# Shaping a minibinder against YbiA, side chain by side chain

The target was the bacterial N-glycosidase YbiA: MTIYFYGADEVPYGCFSNFSAHGFDLDGVWWPTSEHYFQAQKFAGTRHADAVRRARTPLRAAEVGRDTSKPLRRDWERVKDDVMRRGVAAKFRAHTDIREVLLATGDEEIVEDTTTDHYWGRGRSGNGKNMLGKILMRTRSRLRDGVQ

The starting design was a helical minibinder of 70 residues: DEPAIQLIKAALRAETAAGFRDIYEELTSDYGPALSRLQRSEPALFQRFMKAYGKEIKQDDKEEAEKLAQ

Predicted structure:
């Protein structure tokens, strides 16, 4: 059985969304959502990263992070999966309640049901890479092994 | 971490979205490490704070969607 998620307000799987209000500390910095963390890392080491971090909402963080007028870090395409993995892992380590939701999915496939994102989600075609879903399933496995 | 605790309580008492936002910005700018420690040491207060923040992002998302409907 496949678990689909999209919106942060959905029950019970809205917490899988990068927009969910599950803040965490990573690398000594407070992040309001994993979306803030992910988008900020596009501009690591510049003032643009702090502008993303200070965005009031994850939607605004995403808008700032997608602004093509700002220079991406040169290695962004090489590191973006690890960035997402680190942010998602930190989020689920910080919050026992959503950790339990993730573990309760057992071995089911987790899919981000987006219409526009073929890399992180399934996209309109249904043939997207679903990299966020894969990272969530990897995080599930690591949490299961570490809870022994 | 008493100053961060008092700021969270003030944010929870805020009567306006702007009042909440101003305190939230101070907390996240100046008290990030304290917020992280409070998640462990004051979990109930921390959860109330994050719930209040979640309400604010829902409202902001609604307003943005209304702008796009024009």
């Amino acid at each position: 059985m496949t678990i689909y998620f999209y919106g942060a307000d959905e029950v019970p799987y809205g917490c899988f969304s990068n927009f969910s209000a599950h803040g965490f500390d990573l690398d000594g910095v407070w992040w309001p959502t994993s979306e803030h963390y992910f988008q900020a890392q596009k501009f690591a080491g510049t003032r643009h990263a702090d502008a993303v971090r200070r965005a009031r909402t994850p939607l605004r963080a995403a808008e700032v992070g997608r602004d093509t007028s700002k220079p991406l870090r040169r290695d962004w395409e090489r590191v973006k999966d690890d960035v997402m993995r680190r942010g998602v892992a930190a989020k689920f380590r910080a919050h026992t309640d959503i950790r339990e939701v993730l573990l309760a999915t057992g071995d089911e496939e987790i899919v981000e049901d987006t219409t526009t994102d073929h890399y992180w989600g399934r996209g309109r075609s249904g043939n997207g890479k679903n990299m966020l879903g894969k990272i969530l399933m990897r995080t599930r496995s690591r949490l299961r092994d570490g809870v022994q | 971490d008493e100053p961060a605790i008092q700021l969270i309580k003030a944010a929870l008492r805020a009567e306006t979205a702007a009042g909440f936002r101003d305190i939230y910005e101070e907390l996240t700018s100046d008290y990030g490490p304290a917020l992280s420690r409070l998640q462990r040491s004051e979990p109930a207060l921390f959860q109330r704070f994050m719930k209040a923040y979640g309400k604010e992002i829902k409202q902001d998302d609604k307003e943005e969607a209304e702008k796009l409907a024009q």

The site on YbiA included strand residues F24, D25 and W30, loop residues such as A21, P32, R56 and T57, and helical residues such as R53, R54, L59 and R60. All structures here were computer models of the two proteins together, so every outcome is a prediction rather than a measurement. Each variant was built on, and compared with, the best design so far, called the current lead.

## Binder helices 2 and 3

The first variant, Y24→L/S36→N in helix 2, ranked lower than the start. It traded an aromatic ring for a branched side chain and a hydroxyl for an amide. Neither design could be placed reliably on YbiA, so no contacts explained the drop.

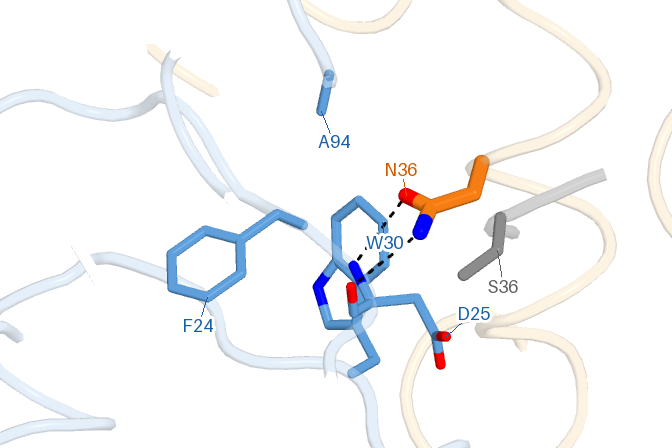
S36→N near target F24, D25, W30 and A94, with the old side chain in gray, the new one in orange and target residues in blue. Only one of the repeated predictions is pictured each time, with dashes for its possible hydrogen bonds; the text follows the consensus of the predictions, so the two can differ.

D60→E, in helix 3, left the ranking about the same. The longer side chain kept its negative charge, the binder's placement stayed uncertain, and the start remained the current lead.

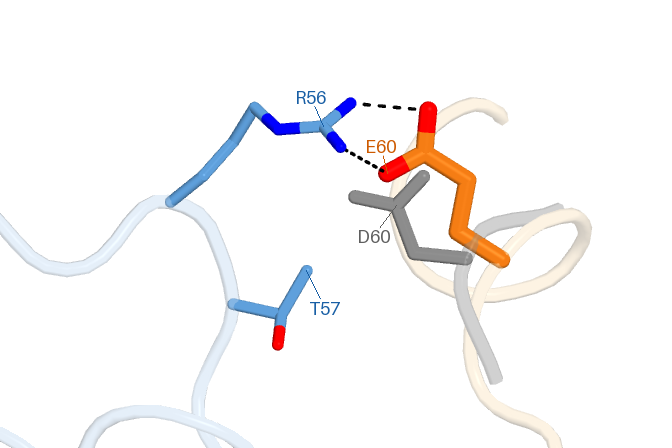
D60→E beside target R56 and T57.

With Y53→R/K58→R, also in helix 3, the modelled interaction got weaker. Again there was no dependable pose, and the effects of the two arginines could not be separated.

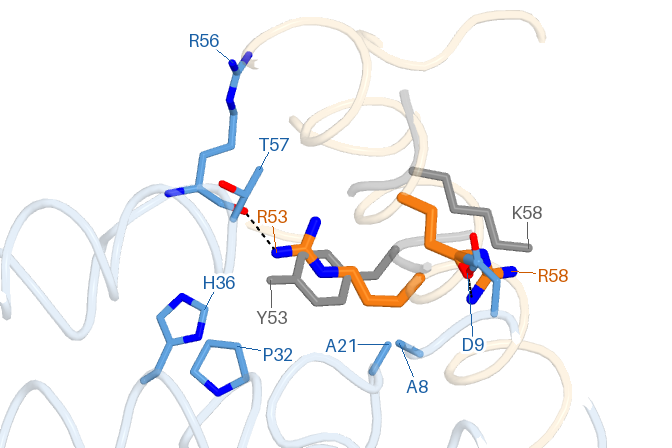
Y53→R/K58→R with target residues including D9, A21, P32 and R56.

## Around target R53 and R56

T28→V, in helix 2, ranked far higher and became the current lead. The binder now took a well-defined position, with the backbone of V28 hydrogen-bonded to target R53. Threonine has the same backbone, so that bond alone did not explain the gain. Valine replaces a hydroxyl with a methyl group, which may have suited the helix or its packing better.

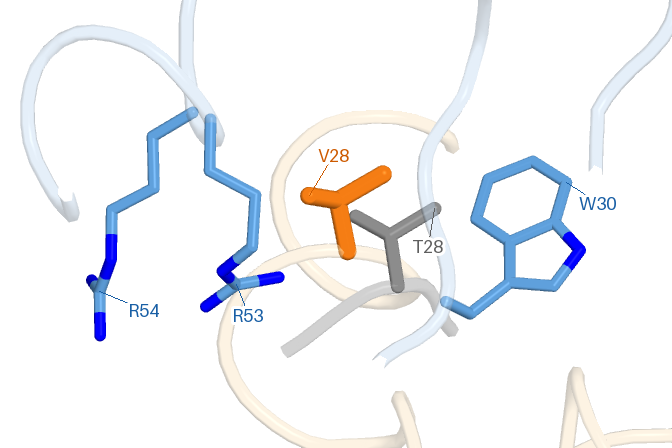
T28→V near target W30, R53 and R54.

Y53→I made the modelled interaction far weaker. The binder's tyrosine had rested against target A21, P32 and R56 and hydrogen-bonded to the R56 backbone. With isoleucine, the pose became uncertain, probably because this side chain has neither the ring's reach nor its hydroxyl.

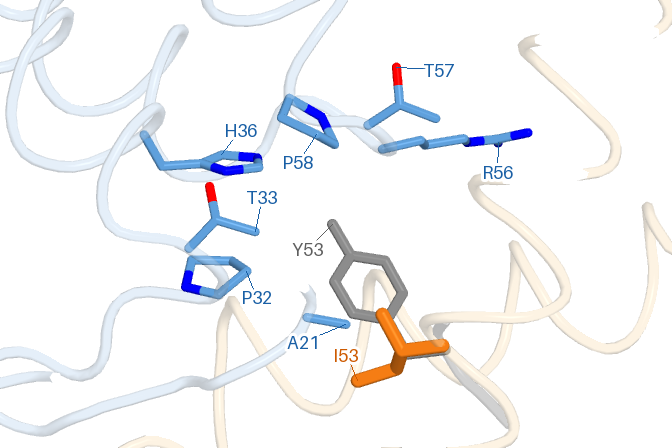
Y53→I among target residues including A21, P32, R56 and P58.

V28→W/Y53→E ranked far lower and likewise left no reliable pose. It put a bulky ring on the residue bonded to target R53 and replaced the well-packed tyrosine with an acid. Either could have hurt, though the previous variant suggested that losing the tyrosine was enough.

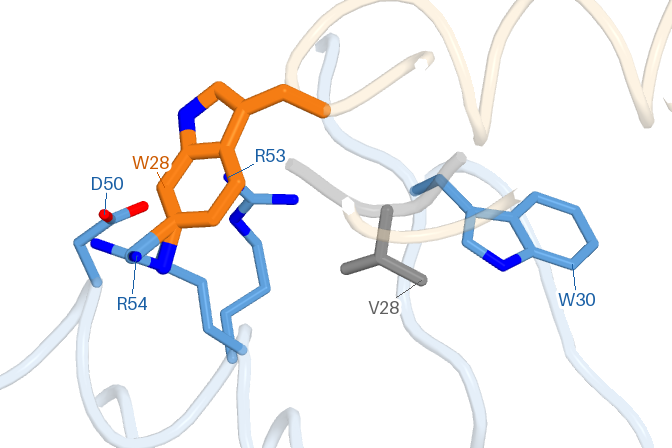
V28→W near target W30, D50, R53 and R54.

## Polar side chains facing the target's loops

D61→F, in helix 3, ranked far lower. The aspartate had only grazed target T57 and L59, whereas phenylalanine lay against F19 and L59. Other contacts shifted: target A21 lost binder Y53 and gained binder M50, while binder Y24 reached target P32. These contacts did not clearly explain the fall, but added hydrophobic packing was evidently no guarantee of a higher rank.

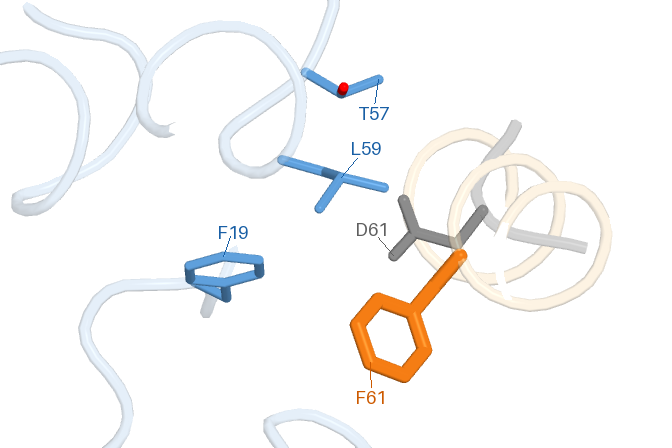
D61→F with target F19, T57 and L59.

Next door, D60→L greatly weakened the modelled interaction. The aspartate had formed salt bridges with target R56 and R60 while touching T57, and with leucine the binder had no settled position. A negative charge seemed to matter beside these arginines, consistent with the earlier neutral result for glutamate.

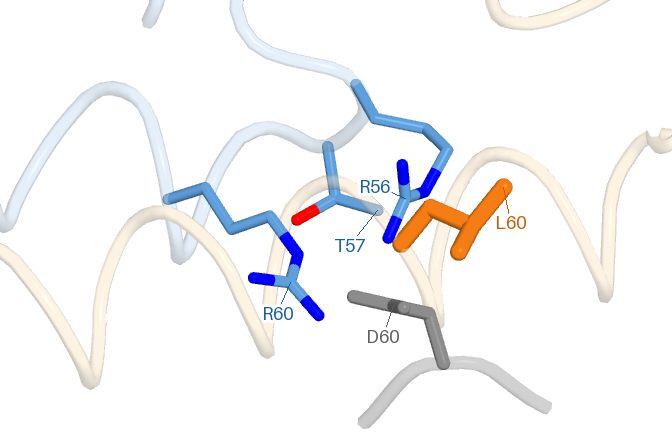
D60→L, overlaid on the earlier design's pose, with target R56, T57 and R60.

Q39→H, in helix 2, ranked far below the current lead. Glutamine had hydrogen-bonded to the backbone of target G23 and to W30 and H95, but the histidine variant could not be placed with confidence. A flexible amide can donate and accept hydrogen bonds at once, and the stiffer ring probably could not match its geometry.

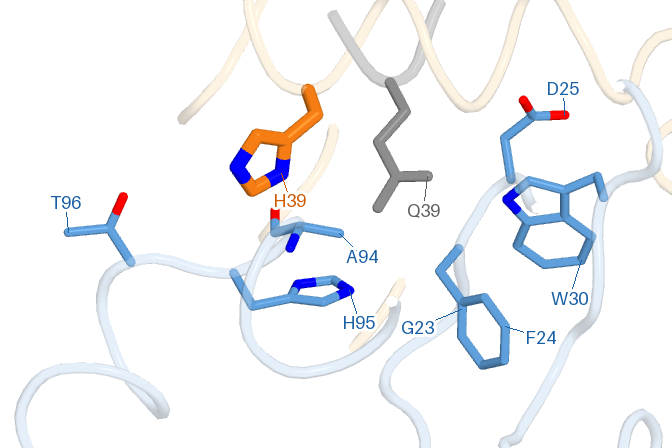
Q39→H among target residues including G23, W30 and H95.

## Along target residues 56 to 60

I57→A/E64→L, in helix 3, ranked higher, and both changes were carried forward. Isoleucine had touched target T57 and P58, while alanine kept only T57. Leucine packed against target L59 and R60, where glutamate had merely brushed R60. Binder D61 also gained packing and a hydrogen bond with target T57. Less bulk at 57 may have let the helix settle, or leucine's packing may have helped, but neither change was tested alone.

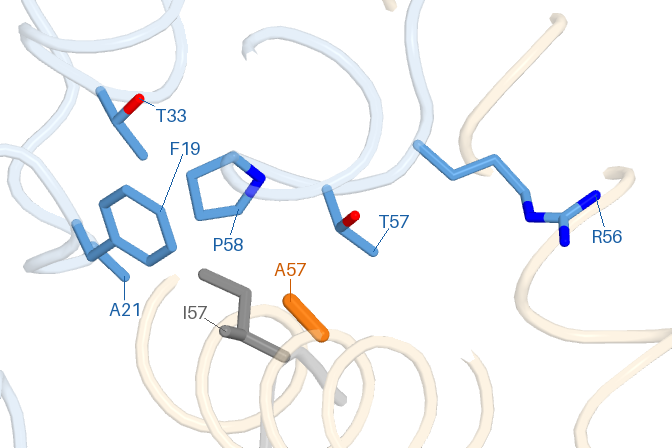
I57→A with target residues including T57 and P58.

The modelled interaction got stronger with R21→I, in helix 2, which joined the current lead. The binder's arginine had lain against target R56, putting like charges together. Isoleucine kept the packing and presumably relieved the repulsion. Elsewhere, binder E25 gained packing against R56, and binder R40 formed a salt bridge with target D25.

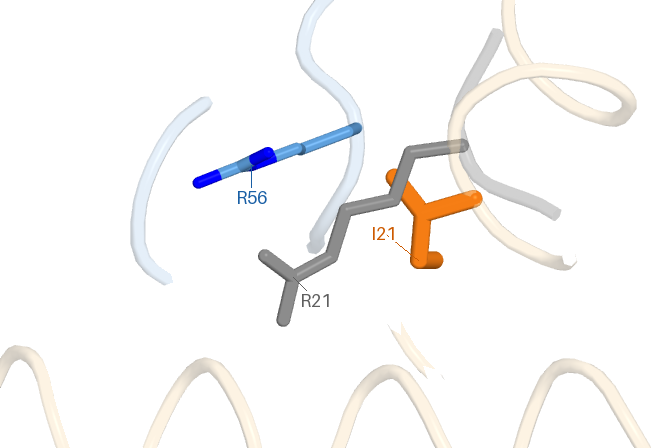
R21→I beside target R56.

## Helix 3, between target D9 and R60

K58→Y ranked far lower. Tyrosine still touched target D9 but could not replace lysine's salt bridge to it, which was the likely cost. The pairing of binder R40 with target D25 also disappeared, as did the packing of binder L64 against target R60.

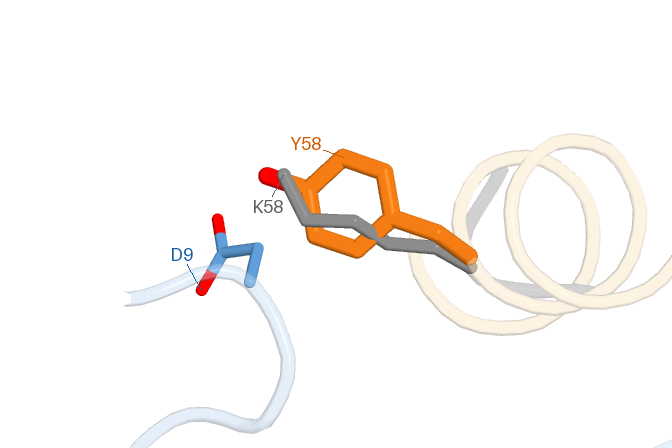
K58→Y beside target D9.

With D60→Y, the modelled interaction became much weaker. The ring lay against target R56 and T57, but the salt bridges to R56 and R60 were gone, and binder Q39 lost its hydrogen bonds to target G23 and W30. As with leucine, an uncharged side chain appeared to be a poor substitute for the acid.

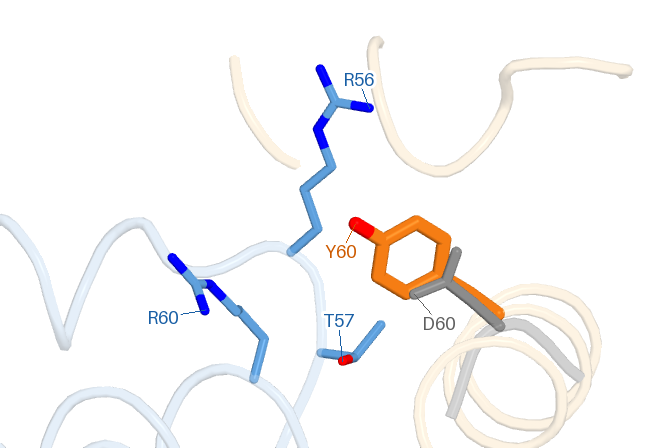
D60→Y with target R56, T57 and R60.

A57→K dropped far down the ranking. Alanine had touched only target T57, while lysine added P58 and a hydrogen bond to the F19 backbone. Across the interface, however, binder Q39 lost its bond to target W30, and binder R40 its bridge to target D25. The long, positive side chain may have nudged the whole binder out of position.

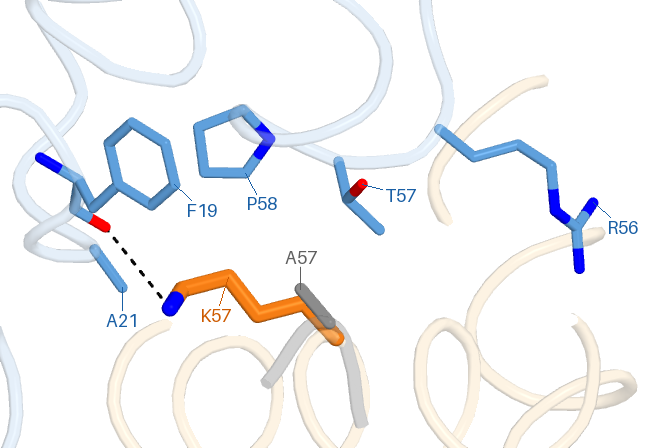
A57→K among target F19, A21, R56, T57 and P58.

## The patch at target W30 and P32

Y24→F, in helix 2, ranked higher and became the current lead. Tyrosine had contacted target P32, and phenylalanine reached W30 as well. Binder S36 also came into contact with W30. Removing the hydroxyl probably let the ring sit more comfortably on this nonpolar patch.

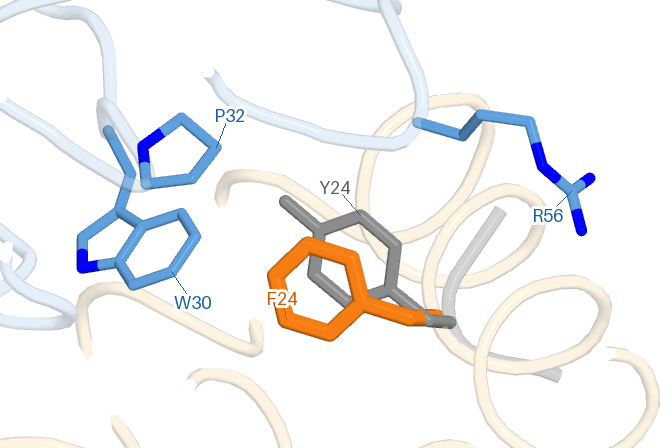
Y24→F near target W30, P32 and R56.

At the same binder position, F24→V made the modelled interaction far weaker. Valine kept no consistent contact with YbiA, and binder S36 and M50 lost their contacts with target W30 and P32, respectively. The position seemed to need a ring's size and flat face, which also fit the lower rank of the early variant containing Y24→L.

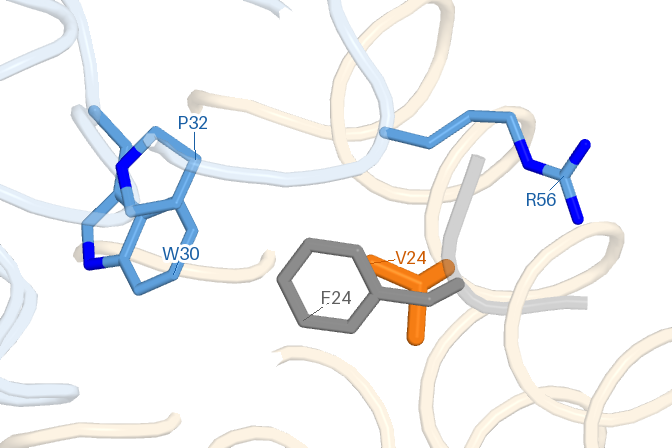
F24→V near target W30, P32 and R56.

## The whole interface

The best design overall carried T28→V/I57→A/E64→L/R21→I/Y24→F and ranked far above the start, with a confidently predicted interface.

Its sequence was: DEPAIQLIKAALRAETAAGFIDIFEELVSDYGPALSRLQRSEPALFQRFMKAYGKEAKQDDKELAEKLAQ

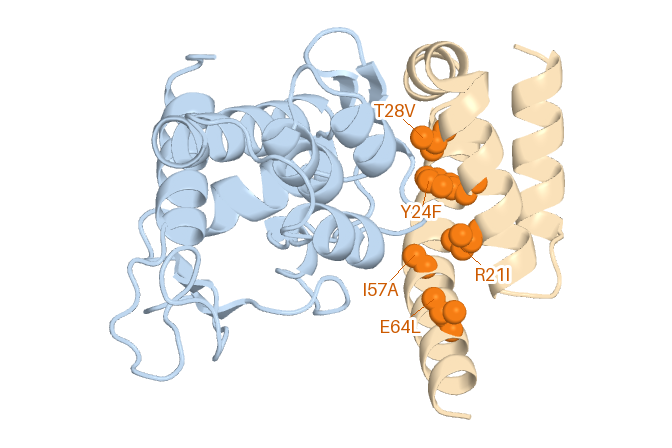
The final complex, with the target in pale blue, the binder in pale orange and side chains that differ from the start as orange spheres.

For packing, the predictions favored nonpolar side chains over target W30 and P32, supplied by binder F24, L35, F46 and M50. They preferred phenylalanine at binder position 24, valine at 28, and tyrosine at 53, where it hydrogen-bonded to the backbone of target R56. Alanine at 57 and leucine at 64 were favored as a pair.

Around that patch, they favored complementary charges and well-placed hydrogen bonds. Binder D22, E25 and D60 paired with target R56, with an uncharged I21 alongside. Binder K58 met target D9, and binder R40 met target D25. Glutamine at binder position 39 linked target G23, W30 and H95, while aspartate at 61 bonded to target T57.

On the binder, the predictions argued against positive charge at 21 or 57, losing the rings at 24 or 53, histidine at 39, and trading the charges at 58, 60 or 61 for hydrophobic bulk, even where the new side chain still touched the target.